The target is proteasome assembly chaperone 3 from the Asgard group.

Target sequence: MEEPTLNTSLEVDGQKYHITAVFLENAVSIFIYDETPRLGTLAISVPGTDIMQASTLYVTGSSDAHFVRMLGERFATRIRKLVLLSISLKEISNELVMKIMQKTEQLLFEEKNEK

Starting nanobody binder (both chains are numbered sequentially): QVQLVESGGGPVEAGGSLRLSCAASGRSLDDYSMAWFRQAPGKEREFLSVLRWRDGSTSIADSVKGRFTMSRDPAKITVYLQMNGLKPEDTAVYYCAARVSGLRLPPTRPGGYFDWGQGTQVTVSS

Co-folded model of the target and the binder:
């Protein structure tokens, strides 16, 4: 029985945010939420290559769609596989997106000790 | 997507040796790690070995340490699994797989390997 799941959290201004990544055979599902696990704004993104930009095959309509599309495409490109990204947050801002992006990448990848 | 094609499997006598090959194509492997897994009938896939392409470093499962070694040929974009001292319990389908290097998920689990070959059968007779 494999456990292909990674979890972390971060705290910003007293609010806790949770990040869960599930490695599927052919994709990575990433869930980001601020209280209990719930499905939020959803995007399905594929990675970019040297000759094609990353793209989003599907995104649910909402004011948050821009952020979810951007992060989904970034994560898909870093993992080099399709990413399903769900973000459920009370409020989303550029600052919060940056912190979540950084924490998610720390969850997915080992840090390098070189500069 | 990395395409992977295994070869070199087949029947072999107990105590014998085989070298499996996995030719890779489709994109540069510089940021990839390559692994060998096997699956015996009715069992889960078992990790055998992983090689980081950029520097060629390897790790091998304790269960086969001393008998199996993994290597690469950068010119042929190929990884190998040298299997010595083969036993009937080594009978399985052997798979080559690739993942992006540096994923935090342990390389000893199939999760995170998004490119797999179709496998090559190894059958060890007693």
């Amino acid at each position: 029985m494999e456990e292909p799941t990674l979890n972390t959290s971060l705290e910003v201004d007293g609010q806790k945010y949770h990040i869960t990544a599930v490695f599927l055979e052919n994709a990575v599902s990433i869930f980001i939420y601020d209280e209990t696990p719930r499905l939020g704004t959803l995007a399905i993104s594929v990675p970019g290559t040297d000759i094609m930009q990353a793209s989003t095959l599907y995104v649910t309509g909402s004011s948050d769609a821009h952020f979810v599309r951007m992060l989904g495409e970034r994560f898909a490109t870093r993992i080099r596989k399709l990413v399903l990204l769900s973000i459920s947050l009370k409020e989303i801002s550029n600052e919060l997106v940056m912190k979540i992006m950084q924490k998610t990448e720390q969850l997915l990848f080992e840090e390098k000790n070189e500069k | 997507q990395v395409q992977l094609v295994e070869s070199g499997g087949g029947p072999v006598e107990a105590g014998g040796s085989l070298r499996l090959s996995c030719a890779a194509s489709g994109r540069s492997l510089d940021d990839y790690s390559m692994a060998w897994f096997r699956q015996a009938p009715g069992k889960e896939r078992e990790f055998l070995s992983v090689l980081r392409w950029r520097d060629g470093s390897t790790s091998i499962a304790d269960s086969v340490k001393g008998r199996f070694t993994m290597s690469r040929d950068p010119a042929k974009i190929t990884v190998y699994l040298q299997m010595n001292g083969l036993k009937p319990e080594d009978t399985a389908v052997y798979y080559c797989a690739a993942r992006v290097s540096g994923l935090r998920l342990p390389p000893t689990r199939p999760g995170g390997y998004f490119d797999w070959g179709q496998g090559t059968q190894v059958t060890v007779s007693s």

All structures and binding effects described here are computed predictions, not laboratory measurements.

## Round 1: R104K

R104, in the binder's CDR3, hydrogen bonds to the backbone of target Q106 and F109, rests against L107 and F109, and pairs its main chain with L108. Provided R104K is present, the predicted hold on the target stays about the same. Lysine keeps the bonds to Q106 and L108, which may explain the tolerance. The starting design remains the parent.

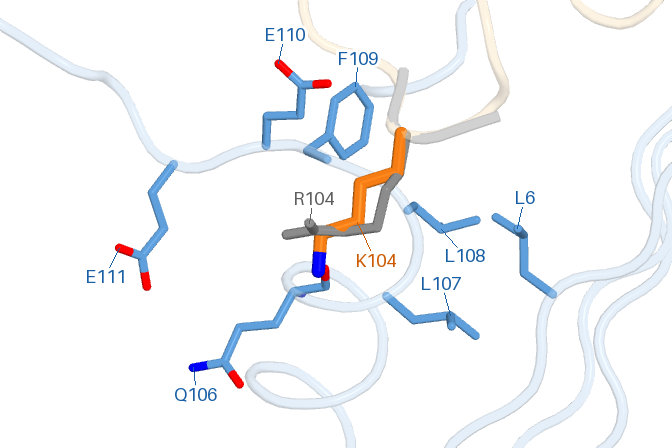
R104K beside target L6 and Q106 to E111, with the old side chain gray, the new one orange and target residues blue. The close-ups each come from a single predicted structure, whose polar contacts are dashed; the description keeps to bonds found in a majority of the models.

## Round 2: G111A

G111 in CDR3 has no consistent target contact. The predicted outcome for G111A, compared with the parent, is a gain. The added methyl grazes target P4, and binder D31 settles against target R80. Alanine may also steady the loop. G111A is carried forward.

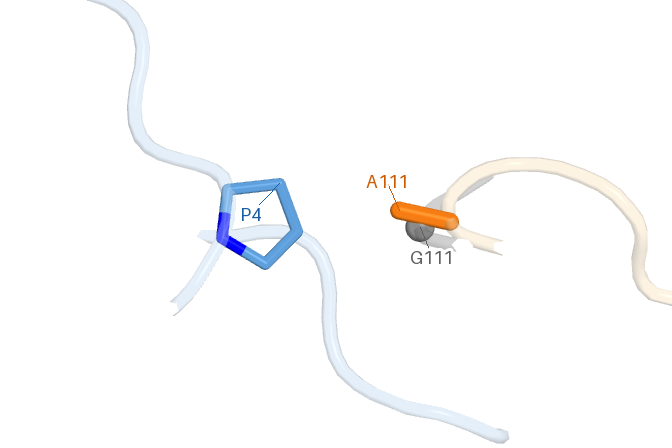
G111A beside target P4.

## Round 3: G102F and F114D

In CDR3, G102 shares a backbone hydrogen bond with target E110, while F114 lies against target E25 to V28, I79 and K81. With both substitutions applied, binding is expected to be greatly reduced, and the parent stays. No reliable complex emerges. Replacing an aromatic ring with a charge beside nonpolar residues could be costly, but neither substitution is isolated.

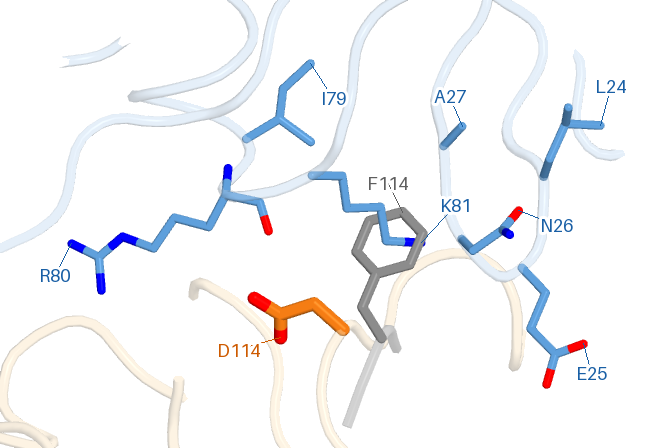
F114D among target L24 to A27 and I79 to K81.

## Round 4: R104L

The parent's R104 hydrogen bonds to the target backbone at Q106, L107 and F109, where a helix ends. Provided R104L is present, the modelled hold loosens sharply. The binder cannot be placed with confidence, plausibly because leucine's side chain offers no hydrogen bond to the carbonyls exposed at a helix end. The parent is kept.

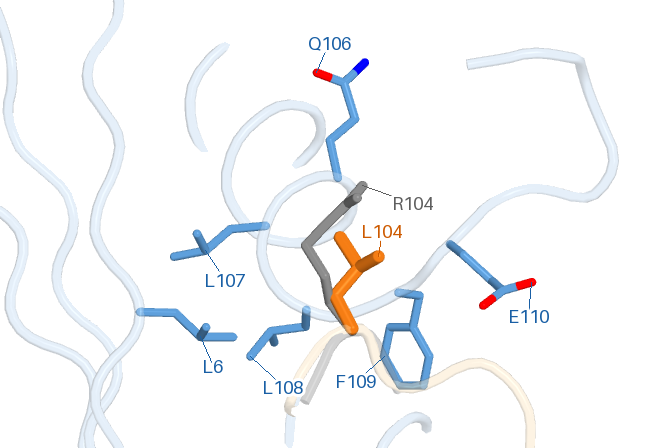
R104L beside target L6 and Q106 to E110.

## Round 5: A111Y

Binder A111 only brushes target P4. The computed outcome for A111Y is a wash. Tyrosine lies more fully against P4, but the added contact apparently brings no net benefit. Alanine stays.

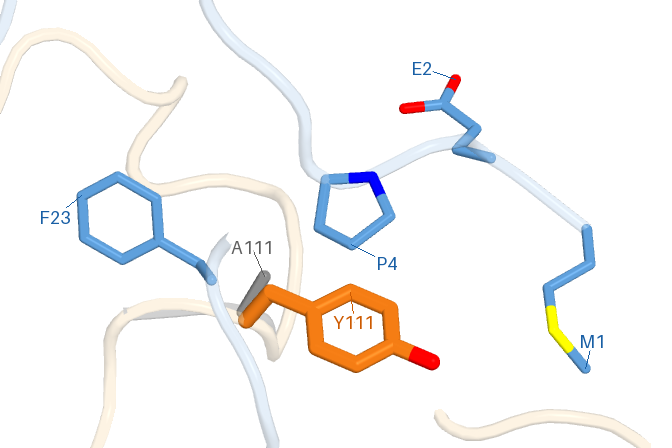
A111Y near target M1, E2, P4 and F23.

## Round 6: R54S

R54, in CDR2, makes no lasting contact with the target. With R54S applied, predicted binding is maintained. Serine makes none either, suggesting that this position lies outside the interface. The substitution is not adopted.

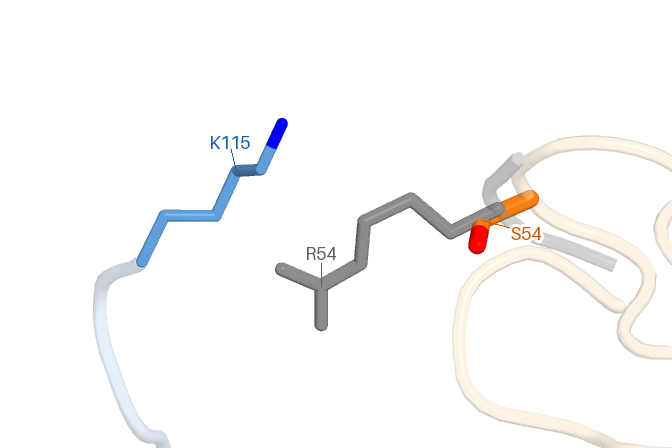
R54S with target K115.

## Round 7: L103I and G112W

In CDR3, L103 nestles against target F23 and F109, and G112 skims F23. Provided both substitutions are present, the hold is predicted to loosen drastically. No dependable binding arrangement is found. Isoleucine's branching or tryptophan's bulk might disrupt the loop's fit, but their effects cannot be separated. Both are dropped.

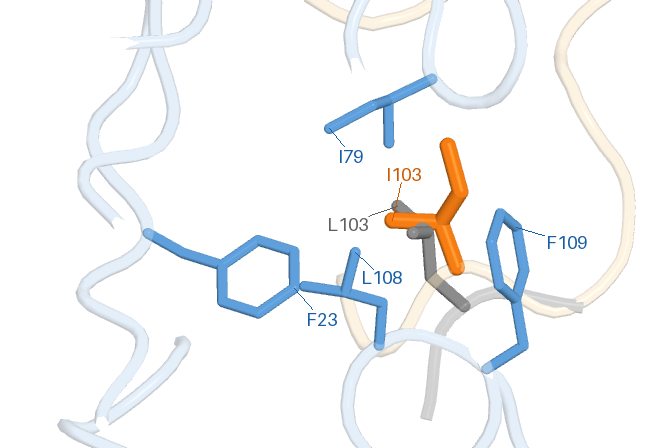
L103I among target F23, I79, L108 and F109.

## Round 8: R27Q and R104T

R27 in CDR1 sits near the like charge of target R80, while binder R104 bonds to the backbone at the target's helix end. The predicted outcome for the pair is a gain, and both enter the parent.

Q27 lightly touches R80, probably relieving repulsion. T104 hydrogen bonds to the backbone of target L107 and L108 and fits against L107 to E110. Elsewhere, binder L103 reaches target I79, while binder D31 loses its close fit with R80. Either substitution could account for the gain.

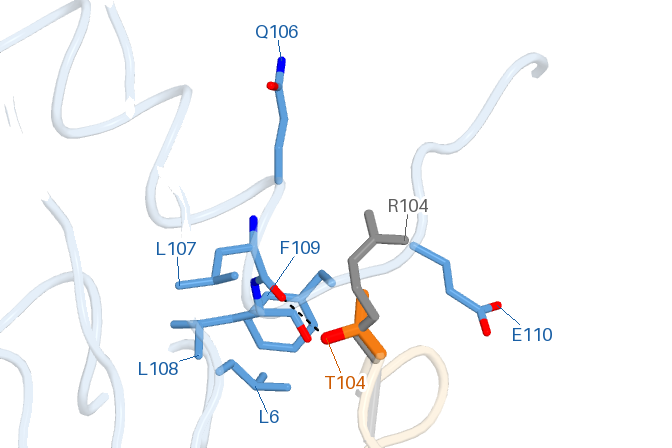
R104T beside target L6 and Q106 to E110.

## Round 9: S101G and L103F

In CDR3, S101 grazes target F109, and L103 contacts target F23, I79 and F109. With both substitutions applied, modelled binding is reduced. The new residues touch the same partners, so contacts do not explain the loss. Glycine may loosen the loop, or phenylalanine may fit less comfortably. Neither is kept.

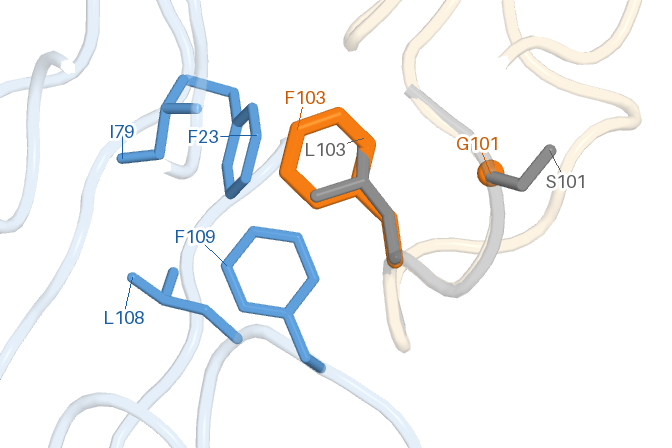
L103F and S101G near target F23, I79, L108 and F109.

## Round 10: A111K

Binder A111 now rests against target P4. Provided A111K is present, the predicted hold loosens. Lysine forms a salt bridge with target E3 and contacts P4, F23 and L24, but binder F114 loses target A27. The cost of confining a long, charged side chain may outweigh the new contacts. Alanine is retained.

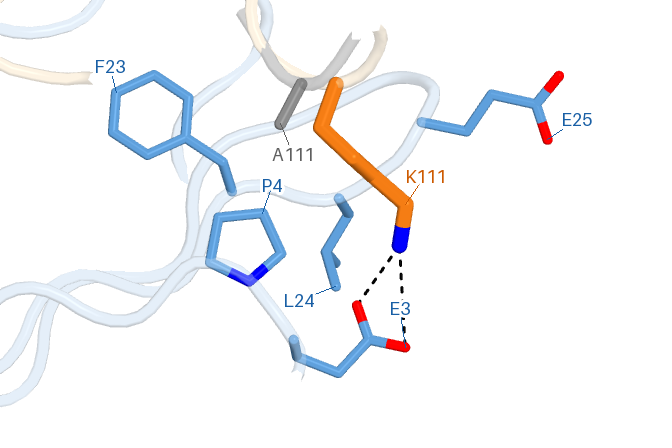
A111K among target E3, P4 and F23 to E25.

## Round 11: S28D

S28 in CDR1 has no stable partner on the target. Against the parent, the computed outcome for S28D is a loss. Aspartate makes only glancing contact with target R80, which does not explain the decline. Serine stays.

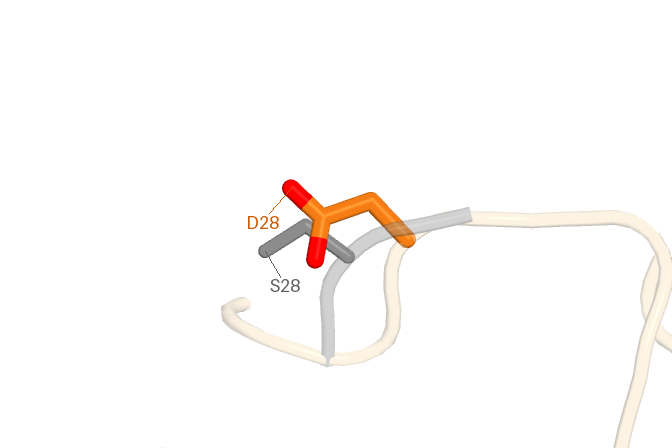
S28D, with no target residue close enough to draw.

## Round 12: V100L and G102F

V100 in CDR3 leans on target I79 and R80, and binder G102 bonds to the backbone of target E110. With both substitutions applied, binding is expected to fall steeply, and the parent stands. The model finds no trustworthy placement. G102F also appears in round 3, casting suspicion on its bulk, though neither round tests it alone.

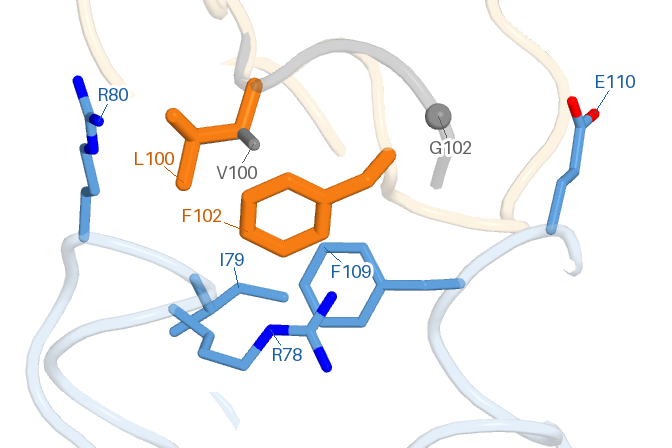
V100L and G102F laid onto the parent's pose, near target R78 to R80, F109 and E110.

## Round 13: F114A

Binder F114 covers target E25 to V28 and K81. Provided F114A is present, the modelled hold loosens. Alanine retains only K81. Binder R45 gains a salt bridge to target E25, and binder A111 gains contacts with target F23 and K81. However, binder D31 loses its salt bridge to target R80, V100 loses R80, and L103 loses I79. The ring therefore seems to help seat the wider interface, and it is kept.

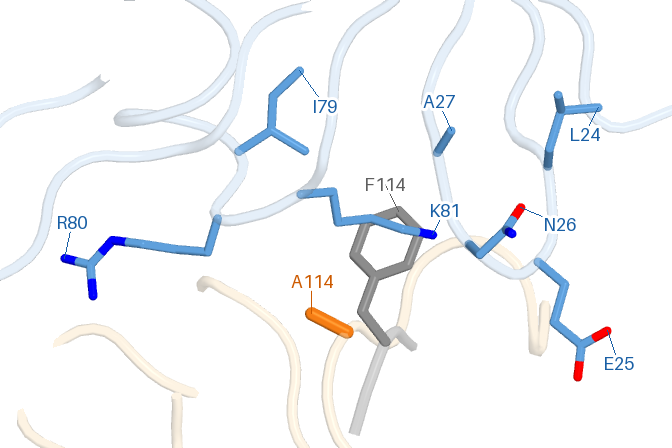
F114A among target L24 to A27 and I79 to K81.

## Round 14: G102D

Binder G102 meets target E110 backbone to backbone. The predicted outcome for G102D is a gain. Aspartate keeps the same bond, so the contacts offer no clear cause, though attraction to the target's nearby arginines is possible. G102D joins the parent.

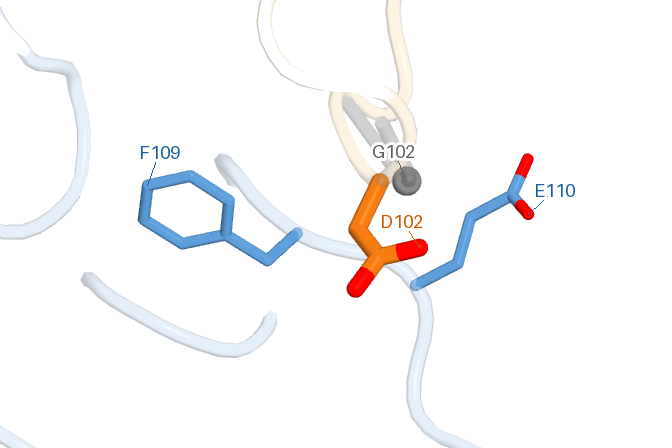
G102D beside target F109 and E110.

## Round 15: V100L and R109N

In CDR3, V100 contacts target I79 and R80, while R109 has no steady partner in this parent. With both substitutions applied, predicted binding is enhanced, and both are carried forward.

L100 keeps valine's partners, while N109 lies against target E2 and hydrogen bonds to the backbone of E3. Binder D31 regains its close fit with R80, though binder F114 loses target E25 to A27. Credit cannot be divided, but leucine is tolerated here, which further implicates G102F in round 12.

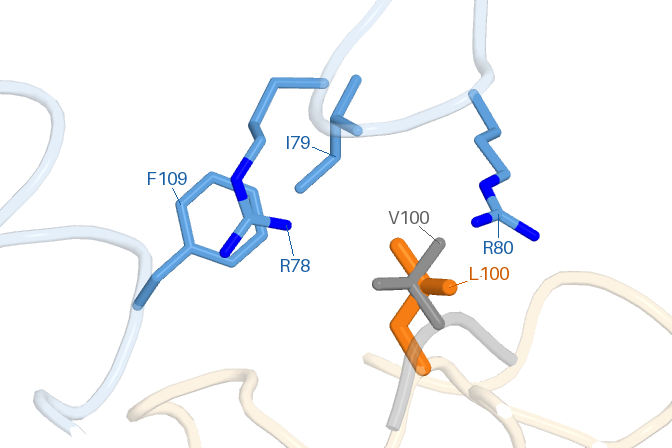
V100L beside target R78 to R80 and F109.

## Round 16: T104K

Binder T104 hydrogen bonds to the backbone of target L107 and L108. Provided T104K is present, the hold is expected to loosen. Lysine still lies along L107 to E110 and keeps the main-chain pairing, but its side chain bonds to Q106 instead. Since lysine matches arginine in round 1, a short hydroxyl donor appears to suit this site better than a long, charged one. Threonine stays.

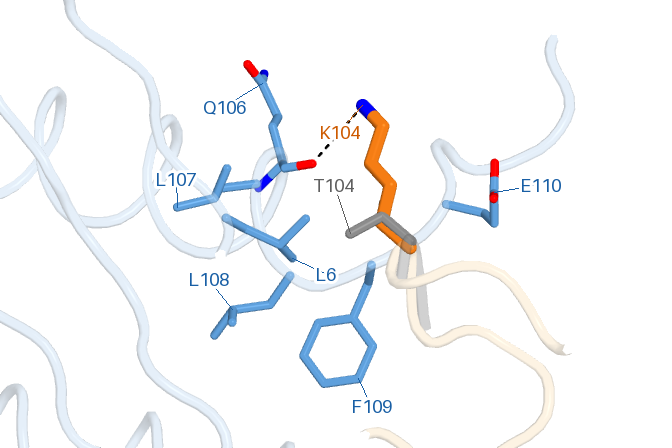
T104K beside target L6 and Q106 to E110.

## What the target wants

The best design comes from round 15. It carries R27Q, V100L, G102D, R104T, R109N and G111A, and is predicted to bind far better than the start, with a confidently modelled interface.

Final sequence: QVQLVESGGGPVEAGGSLRLSCAASGQSLDDYSMAWFRQAPGKEREFLSVLRWRDGSTSIADSVKGRFTMSRDPAKITVYLQMNGLKPEDTAVYYCAARLSDLTLPPTNPAGYFDWGQGTQVTVSS

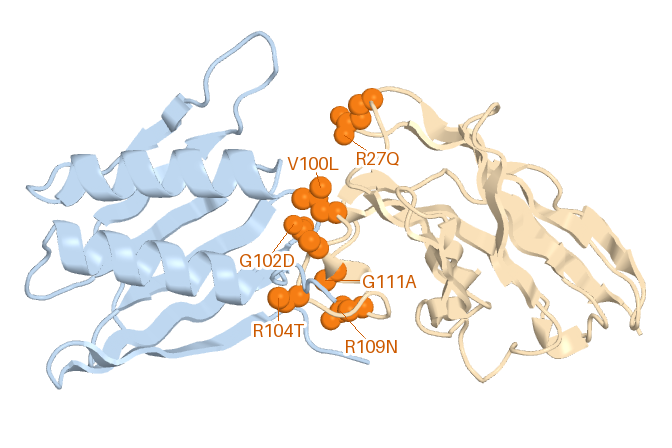
The final complex, with the target pale blue, the binder pale orange and side chains that differ from the start as orange spheres.

The predictions favor an interface carried by CDR3. Binder L100, L103, L105 and F114 supply nonpolar side chains to a surface formed by target L6, F23, V28, I79 and F109, with phenylalanine preferred over alanine at 114. Binder position 104 calls for a hydrogen bond donor at the target's helix end, threonine being the best tried.

Around this core, the favored design sets acids against the target's arginines: binder D31 pairs with R80 and, in the final complex, D102 pairs with R78. It also has neutral glutamine at 27, asparagine at 109 bonding to the target's N-terminal backbone, and alanine at 111 against target P4.

The predictions disfavor leucine at binder position 104, lysine at 111, aspartate at 28 and removal of the ring at 114. Less certainly, because these come only in pairs of substitutions, they argue against large aromatics at 102 or 112 and against replacing L103.